# Side-chain replacements in a nanobody against an HTH cro/C1-type domain

A phenylalanine projects from a helix of the target, a bacterial HTH cro/C1-type domain-containing protein, and all three CDRs of the starting nanobody gather around it. Every structure and binding change described here is a computational prediction rather than an experimental observation.

Target sequence: MENLKYNKIKVALAERDLSNKWLANKLGKTEMTVSRWVSNKCQPTIETLYKIAFVLEMEAKDLLSPIETLSNNKY

Starting nanobody: QVQLQQSGGGLVQAGGSLRLSCAASGRTSRIRIVGWFRQAPGKEREFVGGILLEFDFTTYADSVRGRFTISRDDAKATVYLQMNSLKPEDTAVYYCATADDSSINPSQSALTIWGQGTQVTVSS

Backbone model:
């Protein structure tokens, strides 16, 4: 089963020209952990999602994929 | 209905320390973040650091990381910026800022409530 893209962290980083390493350093996490979030292999905790949004200067809700997008990805 | 009153600042020699205060008054229950910014003469205002209050989580601009620390005193509704190992390039007017709309976006454009500014001058 393909990974559903629940979060938009990859897009948010790409839009800002920021690396996984940059985010890992800001949060005190490993690049492996961030890579897994970015690829949607796992999700950050809700608390960590708020911290990600804070360092990216955006709202946490905007890091979540709309339910319509998730539904459209399932044929 | 939220106001920010800044205090601290002044003149200090390079290598010295200062602590800035940012006291909130009014309806503070919707404040989620406090950001610190600075503006040197002839330069754009720049982000220094911020605190996400609910999680006691801080972040800093690379130029000040390791030297500046944000802390808070909830009983006084006050956030502090502890500035250590000050350099002449830290000379600027420092501002604290927030929004009273429960936003956690610390960008300069998202913050609507600003302190009056505090001059910090670091002599060599």
């Amino acid at each position: 089963m393909e990974n559903l893209k629940y979060n938009k962290i990859k897009v948010a980083l790409a839009e800002r020209d920021l690396s996984n390493k940059w985010l890992a350093n800001k949060l005190g996490k490993t690049e492996m952990t961030v890579s897994r979030w970015v690829s949607n292999k796992c999700q950050p905790t809700i608390e960590t999602l708020y911290k990600i949004a804070f360092v990216l200067e955006m709202e946490a809700k905007d890091l979540l994929s709309p339910i319509e997008t998730l539904s459209n990805n399932k044929y | 209905q939220v106001q920010l009153q800044q205090s601290g600042g002044g003149l200090v020699q390079a290598g010295g320390s200062l602590r800035l205060s940012c006291a909130a008054s009014g309806r503070t229950s919707r404040i989620r973040i406090v950001g610190w910014f600075r503006q040197a003469p002839g330069k754009e205002r720049e982000f220094v650091g911020g605190i996400l209050l609910e999680f006691d989580f801080t972040t800093y601009a690379d130029s000040v990381r390791g030297r500046f620390t944000i802390s808070r005193d909830d009983a006084k509704a006050t956030v502090y910026l502890q500035m250590n190992s000050l350099k002449p390039e830290d000379t600027a007017v420092y501002y604290c800022a927030t929004a009273d709309d429960s936003s956690i976006n610390p960008s300069q454009s998202a913050l609507t409530i600003w302190g009056q500014g505090t001059q910090v001058t670091v002599s060599s």

Residues are numbered sequentially along each chain, without an antibody numbering scheme. Initially, binder Ile33, Leu52, Phe57, Thr59 and Pro106 surround that phenylalanine, target Phe54. CDR3 runs alongside the target loop of Glu57, Met58 and Glu59, while framework Tyr60 and Asp62 meet target Lys26. Replacements are always in the binder, and each round is compared with the parent, the best design up to that point.

## 1. Phe55Leu and Phe57Val

Both replacements shrink CDR2 side chains. Binder Phe55 lies against target Glu47, Tyr50 and Lys51, and binder Phe57 against target Leu27, Lys51, Phe54 and Val55. The variant is predicted to bind worse and is dropped. It has no reliable placement on the target. Lost nonpolar surface is a plausible cause, though the two effects cannot be separated.

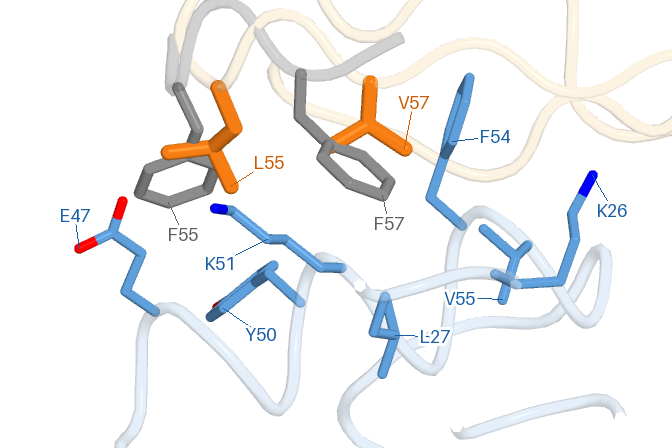
Phe55Leu and Phe57Val near target Tyr50, Lys51, Phe54 and Val55, with old side chains gray, new ones orange and target residues blue. Only one of the repeated predictions is pictured each time, with dashes for its possible hydrogen bonds; only those that persist from model to model count as bonds in the text.

## 2. Leu111Met

Leu111, in CDR3, makes no lasting contact with the target. With methionine, predicted affinity rises, and this design becomes the parent. Met111 also stays off the target, but binder Ile104 gains a backbone hydrogen bond to target Glu59 and loses its packing on target Tyr50. The more flexible side chain may act indirectly, letting CDR3 settle differently.

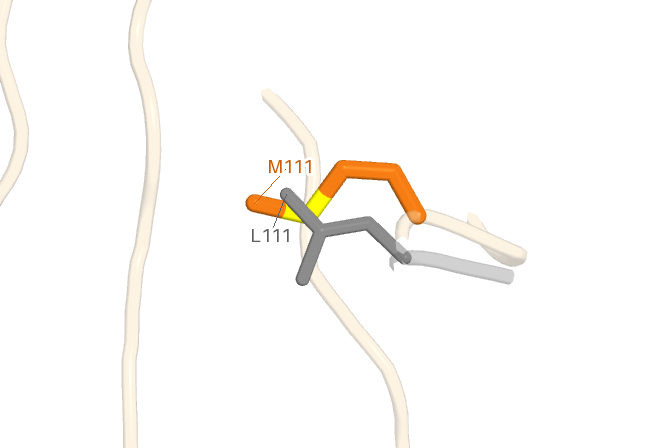
Leu111Met, with no target residue close enough to be drawn.

## 3. Leu52Val and Pro106Lys

CDR2 Leu52 touches target Tyr50 and Phe54, while CDR3 Pro106 touches target Phe54 and Glu57. Predicted affinity falls sharply, so the parent stays. No dependable complex emerges. Shortening one side chain and charging the other could each spoil the nonpolar enclosure of the target's ring.

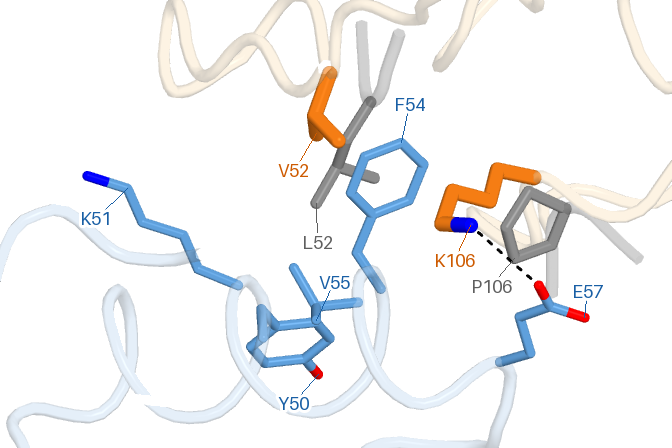
Leu52Val and Pro106Lys near target Tyr50, Phe54 and Glu57.

## 4. Gly50Asn and Asn105Gly

CDR2 Gly50 only grazes target Phe54. CDR3 Asn105 rests against target Glu57 and hydrogen-bonds to its backbone. The pair is predicted to bind much worse and is discarded. The binding geometry becomes uncertain, perhaps through crowding at binder position 50, loss of the amide at 105, or both.

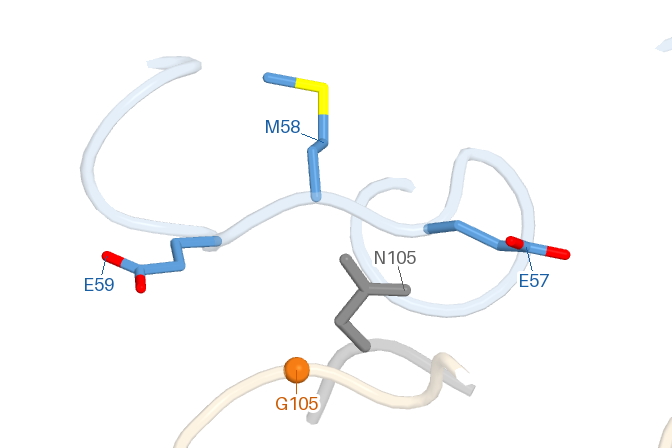
Asn105Gly beside target Glu57, Met58 and Glu59.

## 5. Pro106Ile

Binder Pro106, which packs against target Phe54 and Glu57, now changes alone. The result is predicted to bind better and is carried forward. Ile106 touches the same residues, while binder Leu52 loses contact with target Tyr50 and binder Asn105 with target Glu57. These losses do not explain the gain, but a larger, uncharged side chain may cover the phenylalanine more fully.

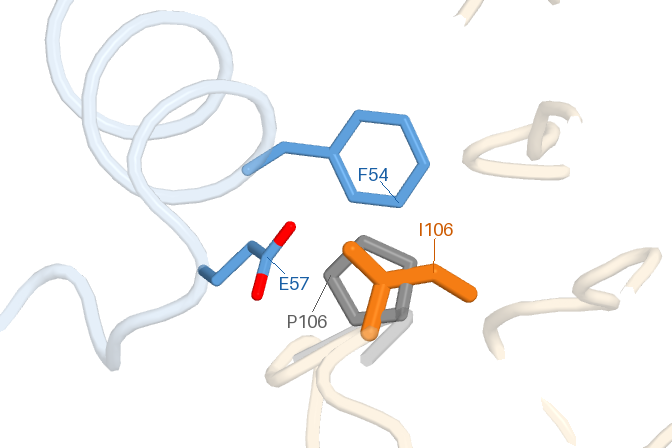
Pro106Ile beside target Phe54 and Glu57.

## 6. Ala99Val and Ser103Arg

Within CDR3, Ala99 has no steady target contact and Ser103 hydrogen-bonds to target Glu59. Together the replacements raise predicted affinity, and both enter the parent. Val99 remains off the interface, Arg103 packs against target Glu59, and binder Asn105 recovers its packing and hydrogen bond with target Glu57. Arginine may suit this acidic loop, although no salt bridge appears, or valine may support CDR3 from within.

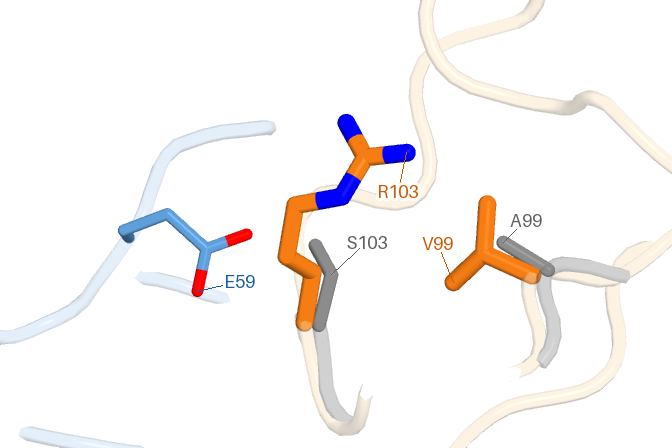
Ala99Val and Ser103Arg, shown with target Glu59.

## 7. Ser107Ala

This replacement removes the hydroxyl of CDR3 Ser107, which sits against target Glu57. Predicted affinity falls, and serine is retained. Ala107 still touches that glutamate, and binder Phe57 reaches target Leu27. However, binder Ile104 lets go of target Glu59, and binder Asn105 loses its hydrogen bond to target Glu57. The hydroxyl may help hold CDR3 in register with the target loop.

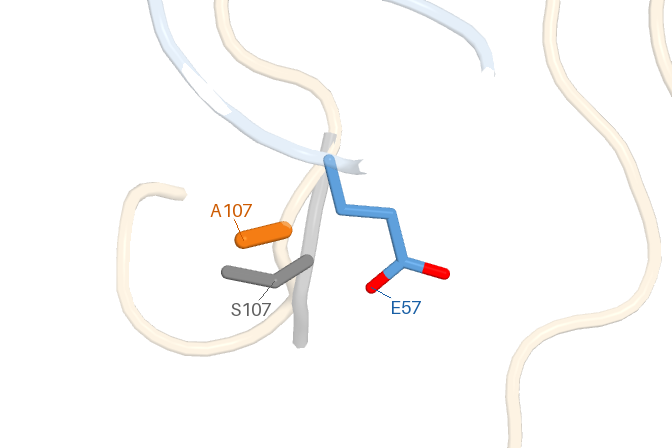
Ser107Ala beside target Glu57.

## 8. Ser107Asp

Aspartate puts a negative charge where binder Ser107 meets target Glu57. This variant is predicted to bind far worse and is set aside. It cannot be positioned with confidence. Repulsion between carboxylates is likely, possibly adding to the cost of losing a small hydroxyl side chain.

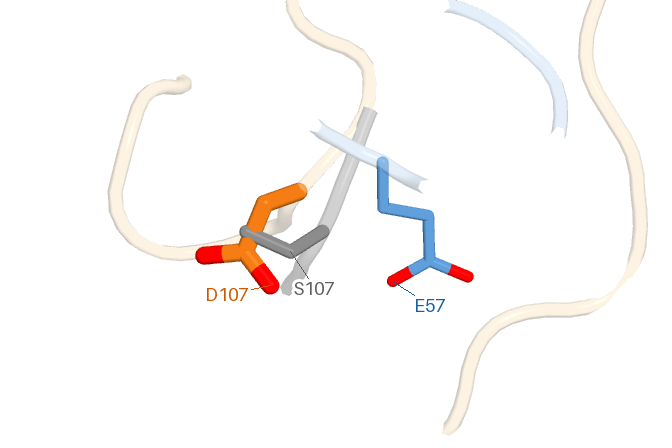
Ser107Asp beside target Glu57.

## 9. Gly50Ser and Asn105Gln

Binder Gly50 lies at the edge of target Phe54. Binder Asn105 now packs on target Glu57 and Met58, hydrogen-bonds to the backbone of the former, and has a backbone hydrogen bond with target Glu59. A large fall in predicted affinity leaves the parent in place. No convincing binding mode remains. Glutamine may carry the amide too far out, but the added serine could also be responsible.

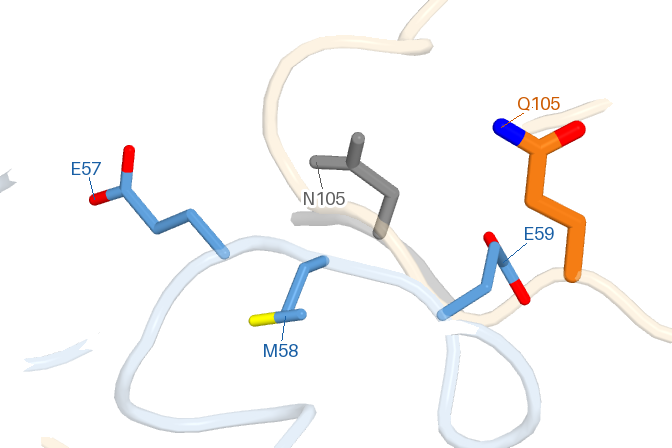
Asn105Gln, with the variant laid onto the parent's pose, near target Glu57, Met58 and Glu59.

## 10. Asn105Val

A branched hydrocarbon replaces the amide with which binder Asn105 engages the target's Glu57–Glu59 loop. The design is predicted to bind worse and is not kept. Val105 packs on target Met58 and Glu59 without hydrogen bonding. Binder Ile104 separates from target Glu59 and binder Ser107 from target Glu57, although binder Phe57 picks up target Leu27. Packing apparently makes up only partly for asparagine's polar fit.

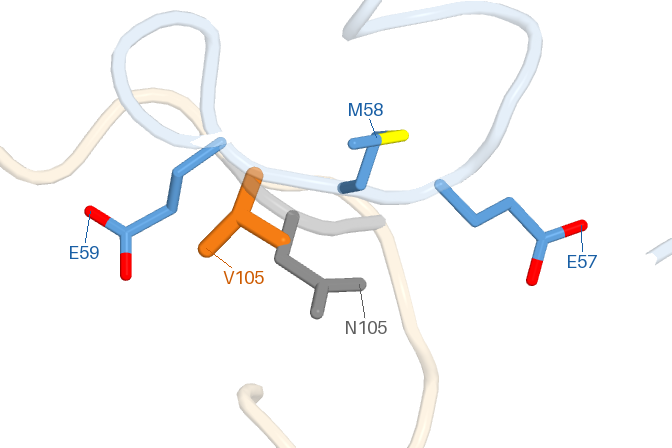
Asn105Val beside target Glu57, Met58 and Glu59.

## 11. Phe57Tyr

Tyrosine adds a hydroxyl to binder Phe57, whose ring lies among target Lys51, Phe54 and Val55. Predicted affinity falls steeply, and phenylalanine stays. The model finds no trustworthy arrangement of the complex. This largely nonpolar niche probably offers the hydroxyl neither room nor a hydrogen-bonding partner.

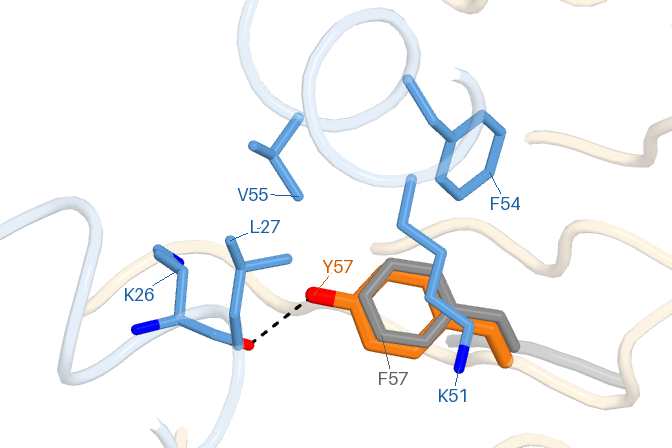
Phe57Tyr near target Leu27, Lys51, Phe54 and Val55.

## 12. Phe55Pro

Binder Phe55 spreads across target Glu47, Tyr50 and Lys51. With proline, predicted affinity is essentially unchanged, and the parent is retained. Pro55 touches the same residues, and binder Phe57 adds contact with target Leu27. An aromatic ring thus seems dispensable at 55, which points tentatively to Phe57Val as the costlier replacement in round 1.

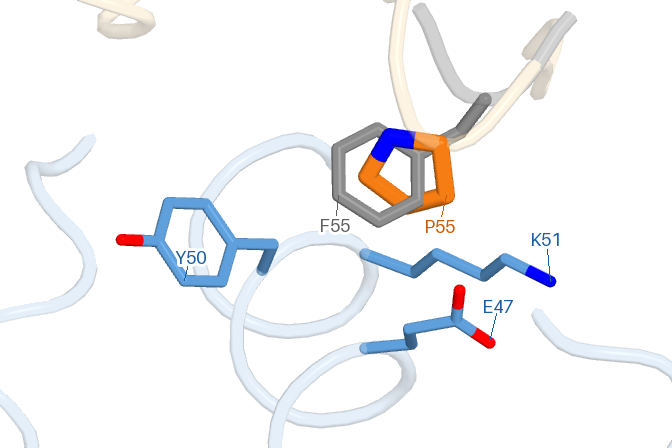
Phe55Pro beside target Glu47, Tyr50 and Lys51.

## 13. Ile104Pro

In the current parent, CDR3 Ile104 packs against target Tyr50 and Glu59 and forms a backbone hydrogen bond with the latter. The proline variant is predicted to bind much worse and is abandoned. Its placement is unresolved. Proline has less reach, restricts the backbone and lacks an amide hydrogen, any of which could disturb this contact.

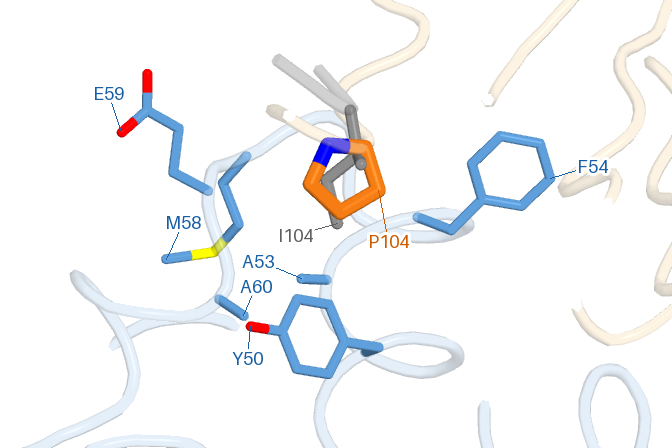
Ile104Pro near target Tyr50, Ala53, Phe54 and Glu59.

## 14. Ile104Val

Valine trims one carbon from binder Ile104, between target Tyr50 and Glu59, while preserving its backbone chemistry. Predicted affinity falls heavily, so isoleucine remains. Again there is no credible complex. Since valine and proline both fare badly, the full length of isoleucine probably matters for seating CDR3.

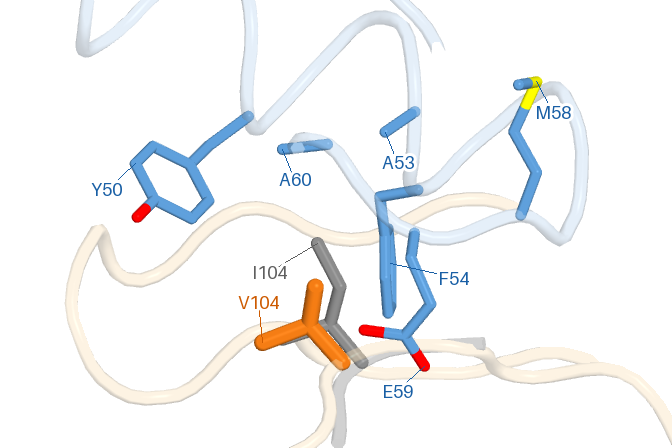
Ile104Val near target Tyr50, Ala53, Phe54 and Glu59.

## 15. Ser107Arg

A long, positive side chain replaces binder Ser107 next to target Glu57. The variant is predicted to bind far worse and goes no further. It adopts no well-defined position on the target. With both charges disfavored and alanine less costly, this spot seems to need something small and polar. The target's nearby Arg16 might also repel arginine.

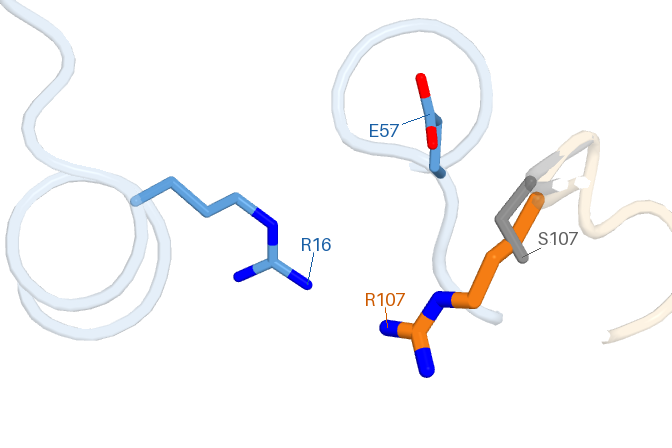
Ser107Arg near target Arg16 and Glu57.

## 16. Ile33Arg and Ser107Tyr

CDR1 Ile33 packs on target Phe54, and binder Ser107 on target Glu57. Replacing both lowers predicted affinity greatly, and neither change is kept. The complex is too uncertain to interpret. Arginine may bring charge into the nonpolar cluster and tyrosine may overfill position 107, but neither is isolated here.

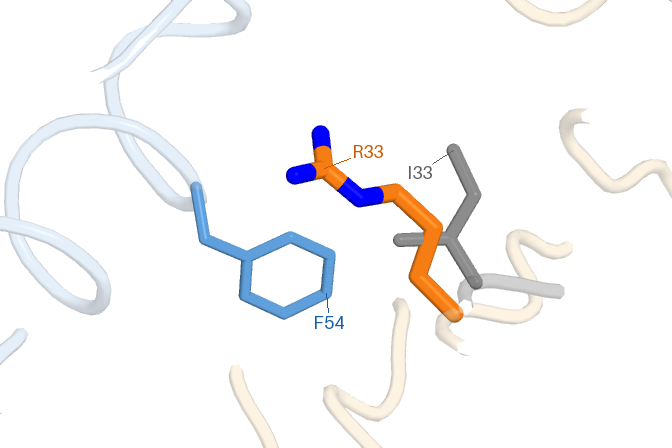
Ile33Arg beside target Phe54.

## 17. Asn105Ser

Serine offers a shorter polar group where binder Asn105 lies along target Glu57, Met58 and Glu59. Predicted affinity drops markedly, leaving asparagine in place. No reliable pose is obtained. Polarity alone seems insufficient, as serine may supply neither the amide's reach nor the packing that valine preserves.

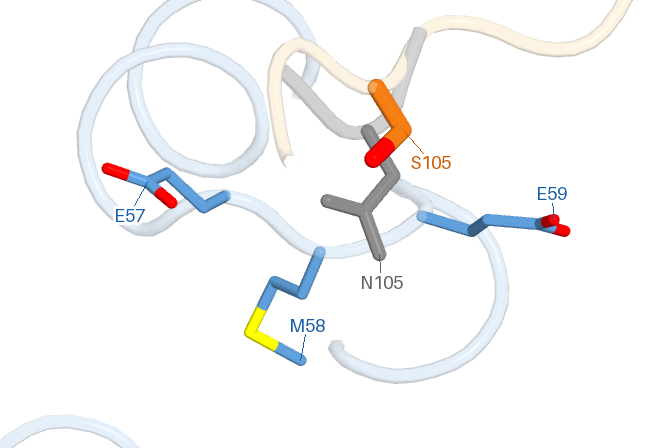
Asn105Ser beside target Glu57, Met58 and Glu59.

## 18. Arg32Lys and Arg103Ser

CDR1 Arg32 has no persistent target contact, while CDR3 Arg103 leans on target Glu59. The variant is predicted to bind about as well as the parent, which stays. Lys32 remains off the target, Ser103 hydrogen-bonds to target Glu59, and binder Asn105 loses its contacts with target Glu57. Those contacts therefore seem dispensable here. The result also hints that Val99 contributed in round 6, although Lys32 clouds the comparison.

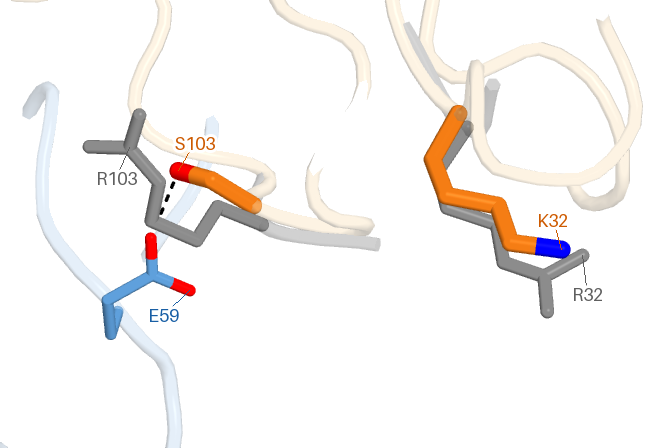
Arg32Lys and Arg103Ser, shown with target Glu59.

## 19. Asn105Thr

Threonine places a branched, hydroxyl-bearing side chain where binder Asn105 packs and hydrogen-bonds along the target's Glu57–Glu59 loop. It is predicted to bind much worse and is not adopted. Thr105 merely brushes target Glu57 and Met58. Binder Ile104 loses its hold on target Glu59, and binder Phe55 leaves target Tyr50. Threonine seems to match neither asparagine's polar geometry nor valine's nonpolar packing.

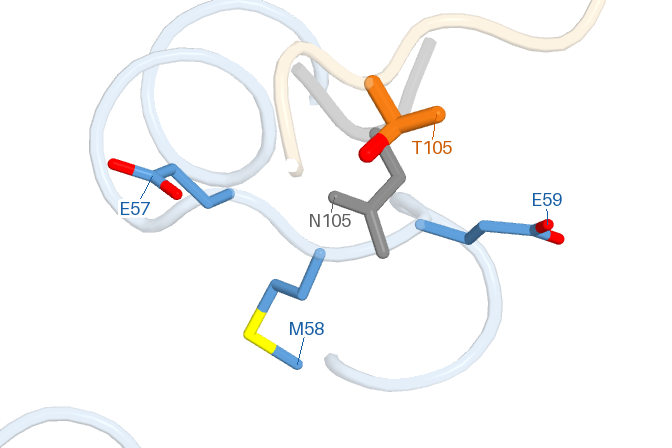
Asn105Thr beside target Glu57, Met58 and Glu59.

## The final design

The best design is the parent established in round 6, carrying Ala99Val, Ser103Arg, Pro106Ile and Leu111Met, all in CDR3. It is predicted to bind far better than the starting nanobody, with moderate confidence in the modelled interface.

Final sequence: QVQLQQSGGGLVQAGGSLRLSCAASGRTSRIRIVGWFRQAPGKEREFVGGILLEFDFTTYADSVRGRFTISRDDAKATVYLQMNSLKPEDTAVYYCATVDDSRINISQSAMTIWGQGTQVTVSS

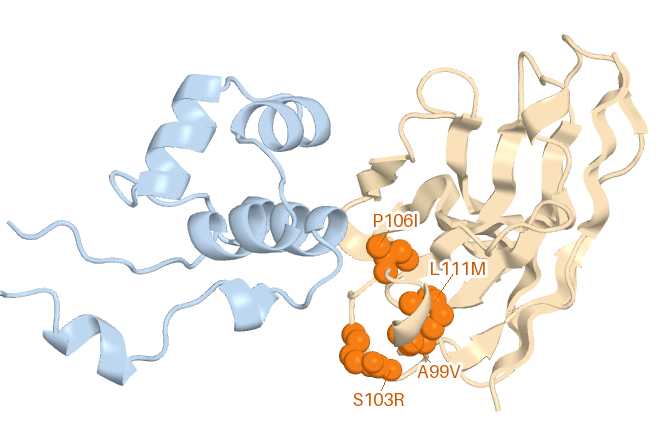
The final complex, with the target pale blue, the binder pale orange and side chains that differ from the start as orange spheres.

## What the target wants from a binder

The predictions favor a largely nonpolar enclosure of target Phe54, formed by binder Ile33, Leu52, Phe57, Thr59 and Ile106. Isoleucine is preferred to proline at 106 and phenylalanine to tyrosine at 57, whereas position 55 accepts either phenylalanine or proline. Charges at 33 or 106, a shorter residue at 52 and side chains at 50 appear only in disfavored pairs, so they warrant caution.

Along the target's Glu57–Glu59 loop, the predictions favor full-length isoleucine at binder position 104, asparagine at 105 and serine at 107, with a backbone hydrogen bond between binder Ile104 and target Glu59. Even conservative replacements at these positions are best avoided, as is either charge at 107. Position 103 appears to accept arginine or serine. At the rim, binder Tyr60 makes a backbone hydrogen bond and Asp62 a salt bridge with target Lys26, though their contribution is untested. Away from the interface, the predictions favor methionine at binder position 111 and possibly valine at 99, perhaps because they shape how CDR3 meets the target.